# A minibinder against GreA

A tyrosine on one of the target's helices stands out at this binding site, where the starting binder meets it with leucine, alanine and arginine. The target is transcription elongation factor GreA from Candidatus Marinimicrobia, possibly just one domain of it, and the binder is an 85-residue miniprotein.

Target sequence: MIYRKTFNLIREKIENIQKEIKQNSKDIKRAADFGDLKENAEYHAAKENQVLLHDKLQRYEQFLHNEIVEQSDIDTSKVSFGTKVTYHDGVRLVTVAVAGSAEYEMELYDNICTTQSPLARQILGKQKGDKVEVTLPGGQKTLVIKDICALE

Starting binder: QAIRFPGRSPKERDAAVARFALRMHLAGYQATKASRRAVMRIYRAVAVDGVITLEALRRYVRENPPRSEDERAAMEYWLDVLEAQ

Modelled complex:
């Protein structure tokens, strides 16, 4: 699942990556025209940058294959994709954005709980007031769901 | 007991390490911006030419006690992964 605004942002970034690939191809050719390719630091840097750009493009294109979630369709009656969840972990209040790998990649929220993470698998579907036994690195904890609202 | 990150340049290797931080989250650690930065900071402090070794990491952790929970978790994850090599 991908949030609509993340989908739109990634489409814009794909367009920019494609422009960067075109410019970097020109930089590769320009550097290659200086000769001796083994000692050409600019050529080697541009070649490596091209690999990075194509890898990034492929990752971003895969994010667009996710089901789009509209903000109006976010279910705040339970912990679900697109919710901001506050829970007490026995020591302090913790707030997480329940989201996907695309929102993680774009760094849209400070503390993301991806729907495929161990925490998400244990709290998805829980409701405000629920006590949830979870197993995480560092051991077992009891979480109390305090608040669920829509991510912005 | 070592990990070599792919890439011919420091920039390419850093990109590979940034993607590695997602694996920490999928192992059950929180994905705060601070924890993601801690993963990269530890790599940059310890790695030589894209290679991070368990011996160098253990020395670093002994000499640099974690200053936050995010840094402690990042150190724990790096140790776990290298010990599994």
């Amino acid at each position: 699942m991908i949030y609509r605004k993340t989908f739109n942002l990634i489409r814009e970034k794909i367009e920019n990556i494609q422009k960067e690939i075109k410019q970097n191809s020109k930089d590769i050719k320009r550097a290659a025209d200086f000769g001796d390719l083994k000692e050409n630091a600019e050529y080697h840097a541009a070649k490596e940058n091209q690999v990075l750009l194509h890898d990034k493009l492929q990752r971003y294109e895969q994010f667009l294959h996710n089901e789009i979630v509209e903000q109006s369709d976010i279910d705040t009656s339970k912990v679900s994709f697109g919710t901001k969840v506050t829970y007490h972990d026995g020591v302090r209040l913790v707030t997480v954005a329940v989201a996907g790998s695309a929102e993680y990649e774009m760094e849209l929220y400070d503390n993301i709980c991806t729907t495929q993470s161990p925490l998400a698998r244990q709290i998805l579907g829980k409701q405000k007031g629920d006590k949830v036994e979870v197993t995480l690195p560092g051991g077992q904890k009891t979480l109390v769901i305090k608040d669920i609202c829509a991510l912005e | 007991q070592a990990i070599r990150f792919p890439g011919r340049s420091p920039k390419e290797r850093d990109a590979a390490v940034a993607r590695f931080a997602l694996r920490m989250h999928l192992a059950g650690y929180q994905a705060t911006k601070a924890s993601r930065r801690a993963v990269m900071r530890i790599y940059r402090a310890v790695a030589v030419d894209g290679v991070i070794t368990l011996e160098a990491l253990r020395r670093y952790v002994r000499e640099n006690p974690p200053r936050s929970e995010d840094e402690r978790a990042a150190m724990e994850y790096w140790l776990d992964v290298l010990e599994a090599q």

Every structure and every effect on binding described here comes from computation, not experiment.

The tyrosine is target Y104. The site also includes an acidic loop (E107, D110), a stretch from N111 to L119, a loop carrying P137, and a helical patch around E48 and L52. Each step makes one replacement in the parent sequence, meaning the best binder up to that point.

## Helix 1 and the loop after it

Step 1 is L22E. Binder L22, in helix 1, lies against target Y104 and hydrogen-bonds to it through its backbone. Carrying L22E, the binder is predicted to interact far more weakly than the parent sequence does. No reliable bound arrangement emerges. Glutamate probably pays a high price for shedding water beside an aromatic ring that suits leucine well.

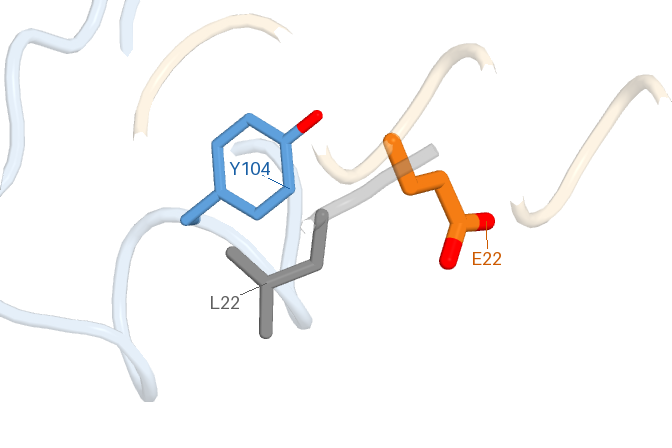
L22E beside target Y104, with the old side chain in gray, the new one in orange and the target's residues in blue. Throughout, dashed lines are the polar contacts of just the one model drawn; the text follows the consensus of the predictions, so the two can differ.

Step 2 is Y29R. Binder Y29, in the loop after helix 1, rests on target P137. When Y29R is introduced, predicted binding is greatly weakened, and the binder's placement becomes uncertain. Aromatic rings stack well on proline, and a flexible, charged arginine is likely a poor substitute.

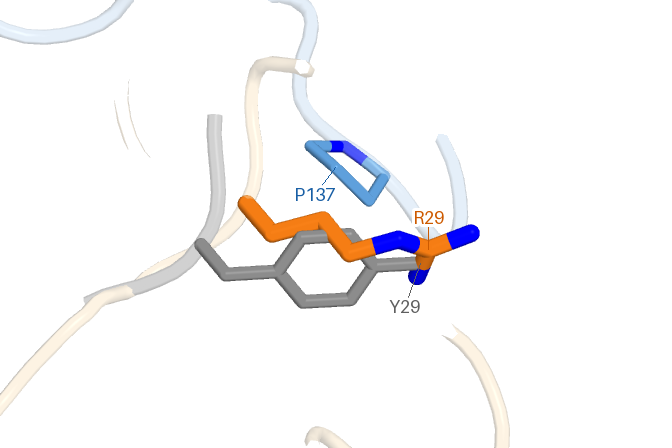
Y29R near target P137, with the variant laid onto the parent's pose.

Step 3 is A27M. Binder A27, late in helix 1, only grazes target P118 and P137. Judged against the parent sequence, A27M confers much diminished binding in the model. The complex has no dependable geometry. Methionine may be too long for this spot, though such light contacts do not establish the cause.

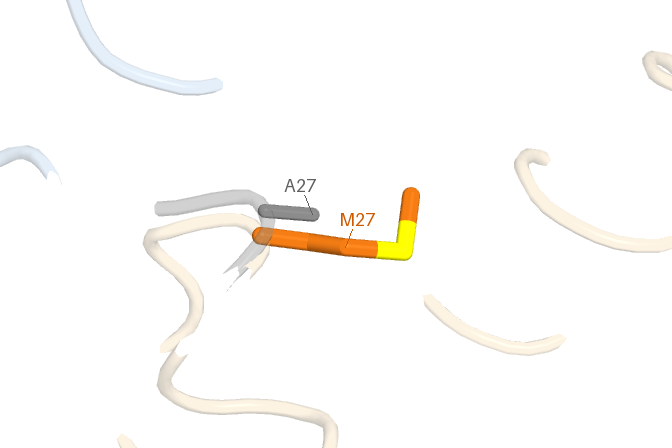
A27M, with no target residue close enough to be drawn.

Step 4 is A21Y. Binder A21, in helix 1, brushes target Y104. Our model estimates that A21Y diminishes binding severely, and it cannot place the binder with confidence. A second tyrosine ring may crowd Y104 or disturb the neighboring binder L22.

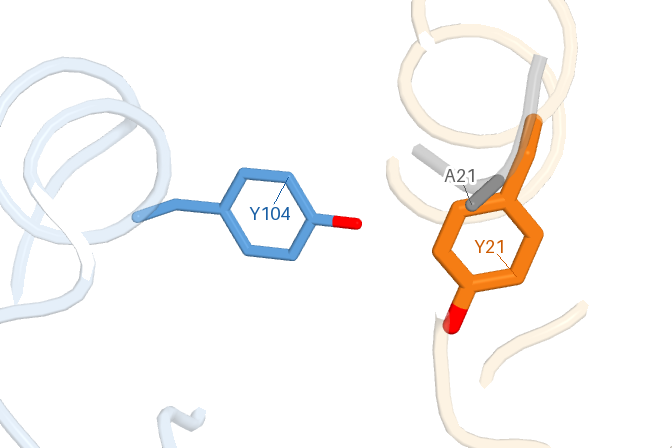
A21Y near target Y104, with the variant laid onto the parent's pose.

Step 5 is A31F. Binder A31, in the loop, touches target Y104 and shares a backbone hydrogen bond with target I112. Carrying A31F, the binder forms a stronger predicted interaction, and this variant becomes the parent sequence.

F31 itself only skims target Y104, D110, N111 and I112, and the backbone bond is gone. Elsewhere, binder K11 now meets target L52, binder H25 meets target Y104, and binder Q30 meets target L119. Binder R19 eases away from target R59, while the hydrogen bonds from binder L22 to target Y104 and from binder Q30 to target N111 disappear. The benefit seems to come from a reseating of the binder more than from the ring's own contacts.

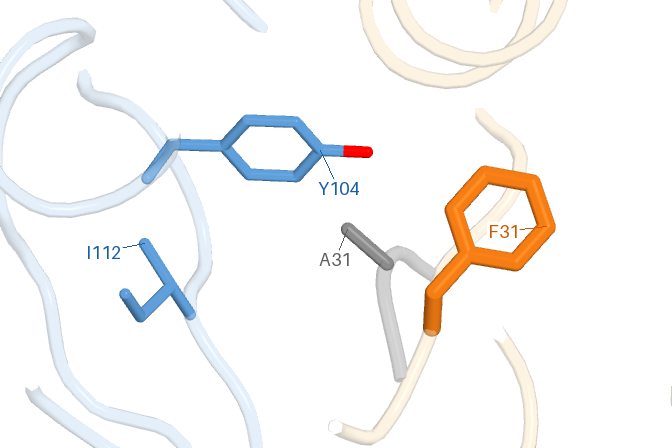
A31F beside target Y104 and I112.

## Around target E48, N111 and E107

Step 6 is E12F. Binder E12, in helix 1, contacts target E48 and L52, which puts two negative charges close together. When E12F is introduced into the parent sequence, modelled binding is sharply weakened. No trustworthy pose is found. The contacts do not explain this, since the replacement removes an apparent repulsion.

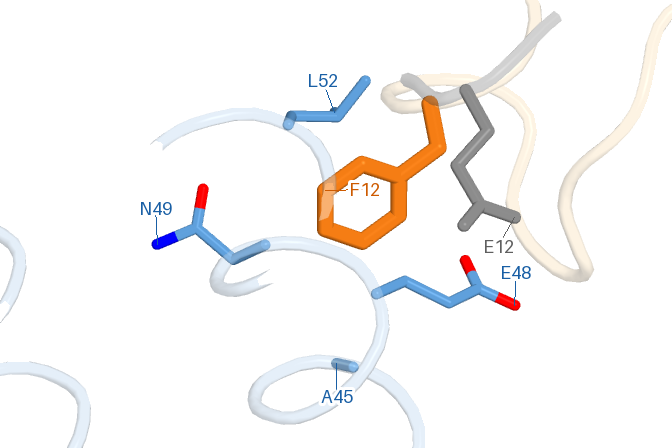
E12F among target A45, E48, N49 and L52.

Step 7 is T32I. Binder T32, in the loop, sits against target N111. Judged against the parent sequence, T32I confers far poorer predicted binding. I32 has no lasting contact with the target. Its neighbor, binder K33, loses its hold on target E107 and its backbone hydrogen bond with target D110, although binder R36 gains a bond to the backbone of target E105. A larger, wholly nonpolar side chain probably fits badly beside asparagine and pulls this segment away.

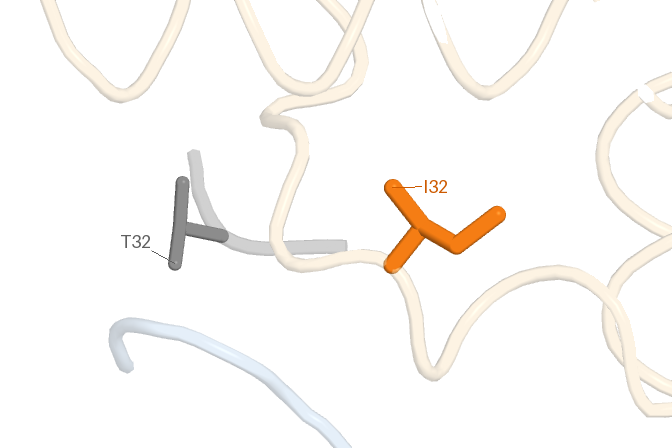
T32I, with the old binder laid onto the new pose and no target residue close enough to be drawn.

Step 8 is R37H. Binder R37, in helix 2, forms a salt bridge with target E107. Our model estimates that R37H boosts binding, so it joins A31F in the parent sequence. H37 hydrogen-bonds to the same glutamate. Binder R36 already offers E107 a positive charge, so a shorter, less flexible partner may serve better than a second arginine.

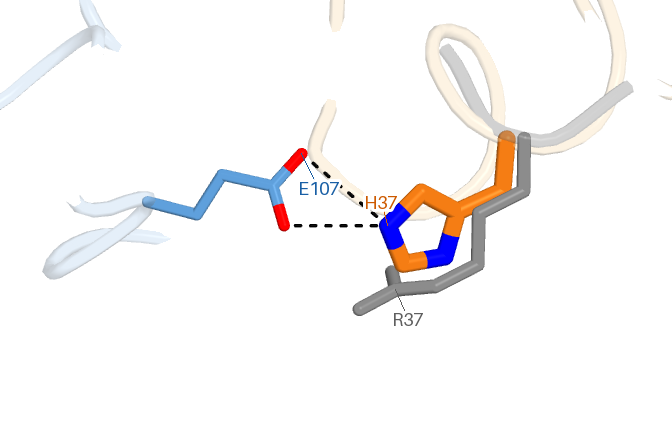
R37H beside target E107.

Step 9 is A34P. Binder A34, near the start of helix 2, makes no persistent contact with the target. Carrying A34P, the binder is expected to interact far more weakly than the parent sequence, and its position is left unresolved. Proline restricts the backbone and lacks an amide hydrogen, so it may distort the adjacent binder K33, whose backbone bonds to the target.

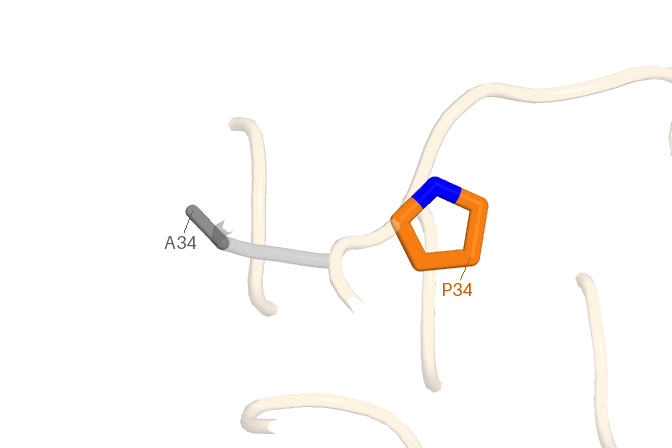
A34P, with the variant laid onto the parent's pose and no target residue close enough to be drawn.

Step 10 is Q30V. Binder Q30, in the loop, leans on target L119. When Q30V is introduced, computed binding is greatly weakened. V30 makes only glancing contact with target N111, I112 and L119, and a distant hydrogen bond from binder K11 to target N49 is lost. Valine is more hydrophobic than glutamine but probably too short to cover L119.

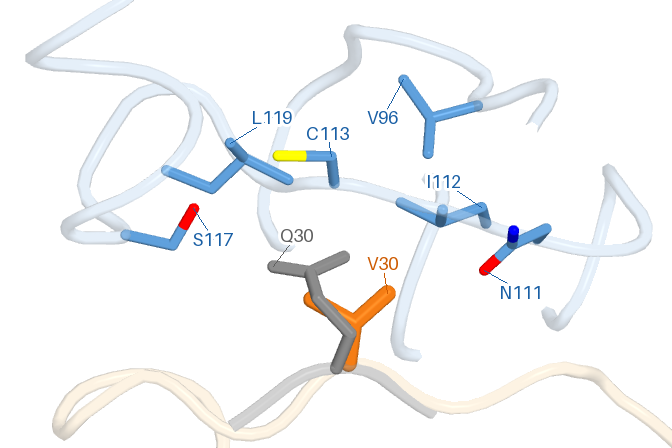
Q30V among target V96, N111, I112, C113, S117 and L119.

## Helix 4 and the flanks of helix 1

Step 11 is E69Q. Binder E69, in helix 4, has no stable contact with the target. Judged against the parent sequence, E69Q confers no real change in predicted binding and is not kept. Q69 is just as detached, so the charge here seems to matter little.

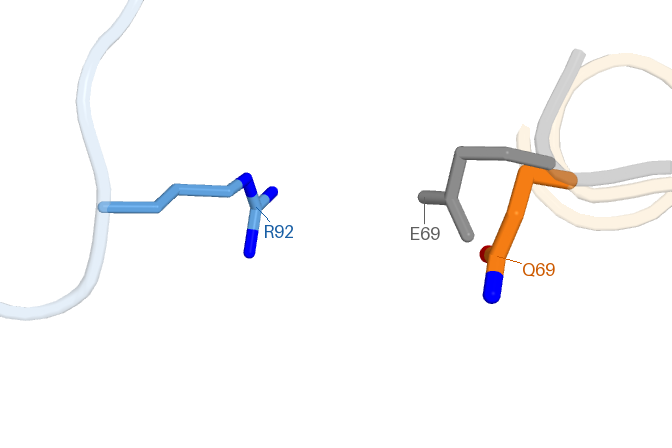
E69Q with target R92.

Step 12 returns to A21Y, now in a parent sequence containing A31F+R37H. Binder A21 still brushes target Y104. Our model again estimates that A21Y diminishes binding severely, with no credible placement of the binder. The same result in both backgrounds supports the idea that there is little room here for a bulky ring.

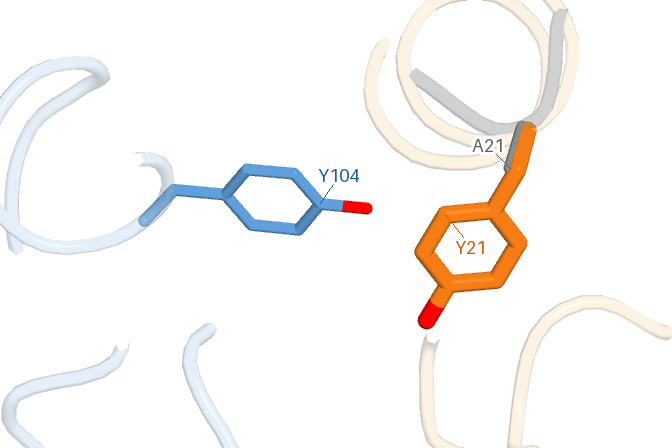
A21Y near target Y104, with the variant laid onto the current parent's pose.

Step 13 is K11A. Binder K11, in helix 1, hydrogen-bonds to target N49 and lies along target L52. Carrying K11A, the binder forms a predicted interaction that roughly matches that of the parent sequence, which stays as it is. A11 keeps only a faint contact with L52. An exposed lysine's hydrogen bond competes with water and may be worth little, so its loss is unlikely to explain the Q30V result.

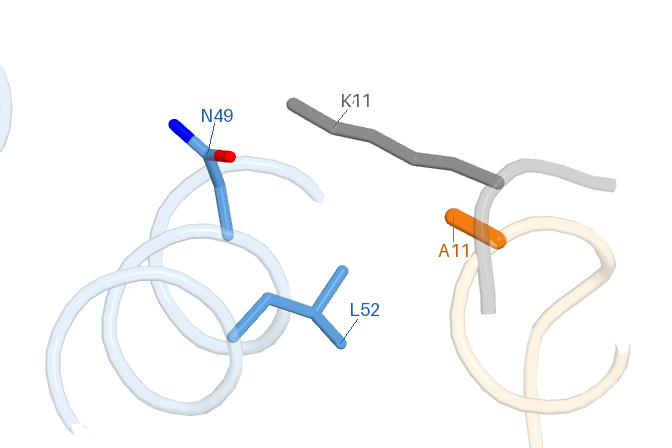
K11A beside target N49 and L52.

Step 14 is R72K. Binder R72, in helix 4, does not consistently reach the target. When R72K is introduced, modelled binding is left essentially unchanged, and the parent sequence retains arginine. K72 does not engage the target either, as fits a conservative replacement outside the interface.

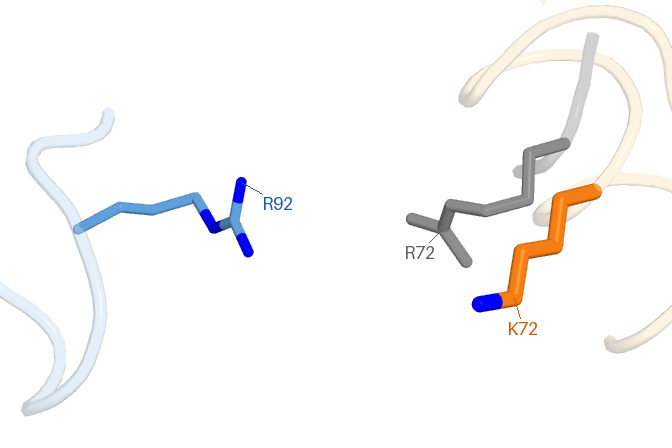
R72K with target R92.

## The loop, helix 2 and the E48 patch

Step 15 is G28V. Binder G28, just after helix 1, lightly touches target P118, L136 and P137. Judged against the parent sequence, G28V confers much diminished binding in the prediction.

V28 presses on target P137, and new contacts appear: binder L26 against target T114, a hydrogen bond from binder Q30 to the backbone of target I112, and a salt bridge from binder K33 to target D110. However, binder H25 loses its hydrogen bonds to target T114 and its contact with target S117. Valine probably forces the turn to shift, and the new contacts do not appear to make up for dislodging H25.

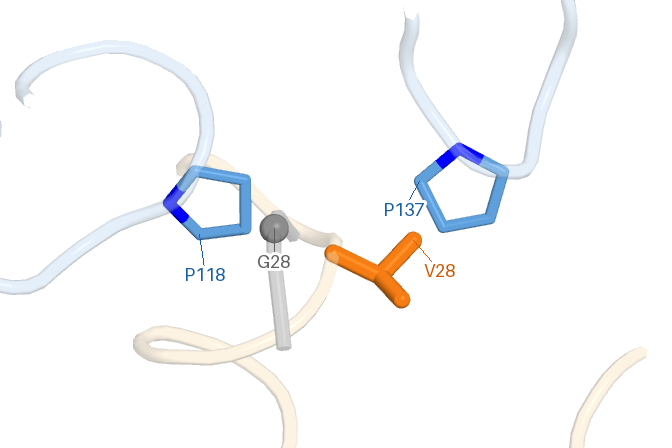
G28V beside target P118 and P137.

Step 16 is R36H. Binder R36, in helix 2, lies against target Y104 and E107, hydrogen-bonding to the backbone of the former and forming a salt bridge with the latter. Our model estimates that R36H diminishes binding greatly.

H36 hardly reaches either residue, and binder H37 loses its bond to E107. Hydrogen bonds gained from binder S9 to target E48 and from binder Q30 to the backbone of target I112 do not compensate. Unlike position 37, this position seems to need arginine's length and charge.

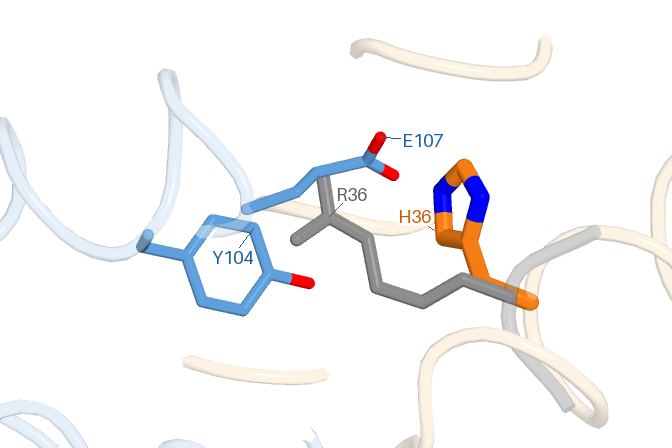
R36H beside target Y104 and E107.

Step 17 returns to E12F. Binder E12 still touches target L52 and sits close to the like charge of target E48. Carrying E12F, the binder now forms a stronger predicted interaction than the parent sequence, and the replacement is carried forward.

F12 lies across target E48, V51 and L52. Binder R8 gains contact and a hydrogen bond with target H44, plus a backbone hydrogen bond to target E48. Trading charge repulsion for nonpolar contact is a plausible benefit, but it cannot be the whole explanation, because the same replacement fares very poorly in step 6. The two parents differ only by R37H, at another part of the interface, and the contacts do not explain the reversal.

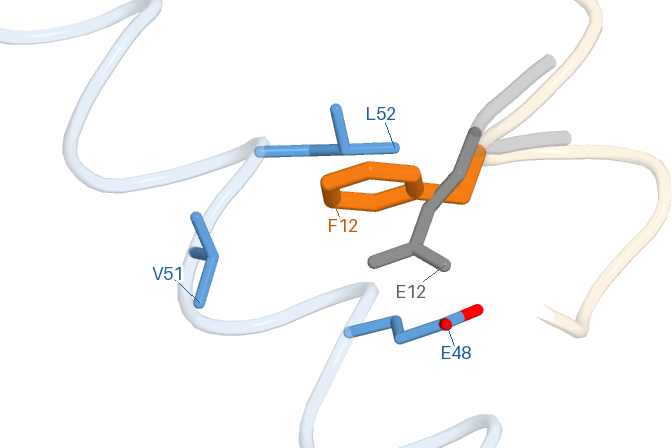
E12F against target E48, V51 and L52.

Step 18 is K33R. Binder K33, at the start of helix 2, touches target E107 and D110. It hydrogen-bonds to the backbone of E107 and uses its own backbone to bond with D110. When K33R is introduced, predicted binding is left essentially unchanged, and the replacement is not adopted. R33 lies less closely against E107 but keeps the hydrogen bonds and the D110 contact, which likely makes the two basic residues interchangeable.

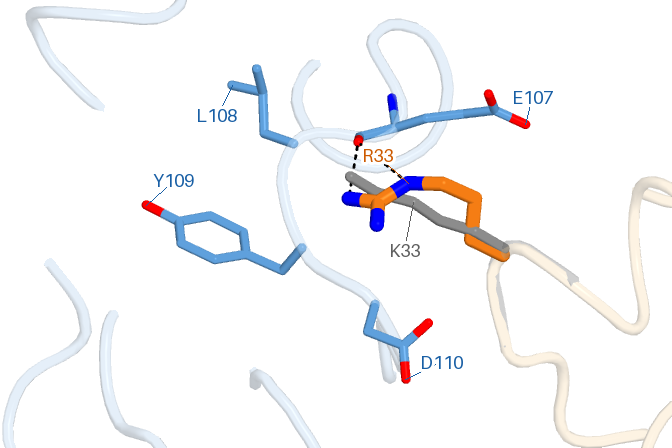
K33R beside target E107, L108, Y109 and D110.

## The whole interface

The best design overall carries E12F+A31F+R37H. It is predicted to bind far better than the starting binder, and its interface is modelled with confidence.

Final binder: QAIRFPGRSPKFRDAAVARFALRMHLAGYQFTKASRHAVMRIYRAVAVDGVITLEALRRYVRENPPRSEDERAAMEYWLDVLEAQ

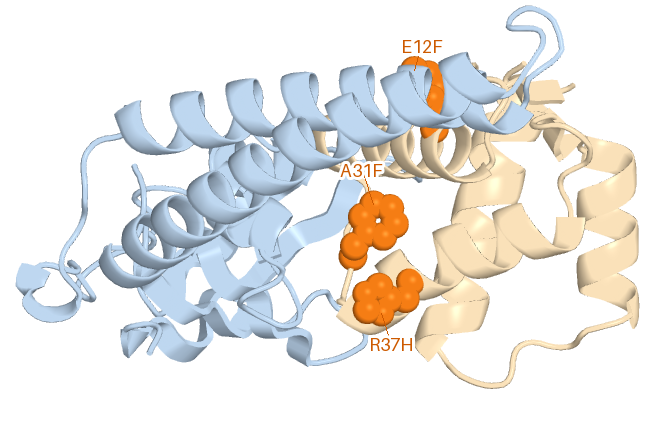
The final complex, with the target in pale blue, the binder in pale orange and the side chains that differ from the start as orange spheres.

Around target Y104, the predictions favor a nonpolar leucine at binder position 22 and a long, positive arginine at 36 that also reaches target E107. Along the target's acidic loop, they favor a small polar threonine at binder 32, lysine or arginine at 33, and histidine over arginine at 37.

Binder H25 is never replaced, but its hydrogen bonds to target T114 look worth preserving. In the following loop, the predictions favor glycine at 28, an aromatic ring at 29 against target P137, glutamine's reach at 30 toward target L119, and phenylalanine over alanine at 31. Phenylalanine at binder 12 suits target V51 and L52, though its predicted benefit appears only with H37 present.

Binder positions 11, 69 and 72 tolerate the replacements tried. The predictions argue against an acid at binder 22, arginine at 29, added bulk at 21, 27, 28 or 32, shorter side chains at 30 or 36, and proline at 34.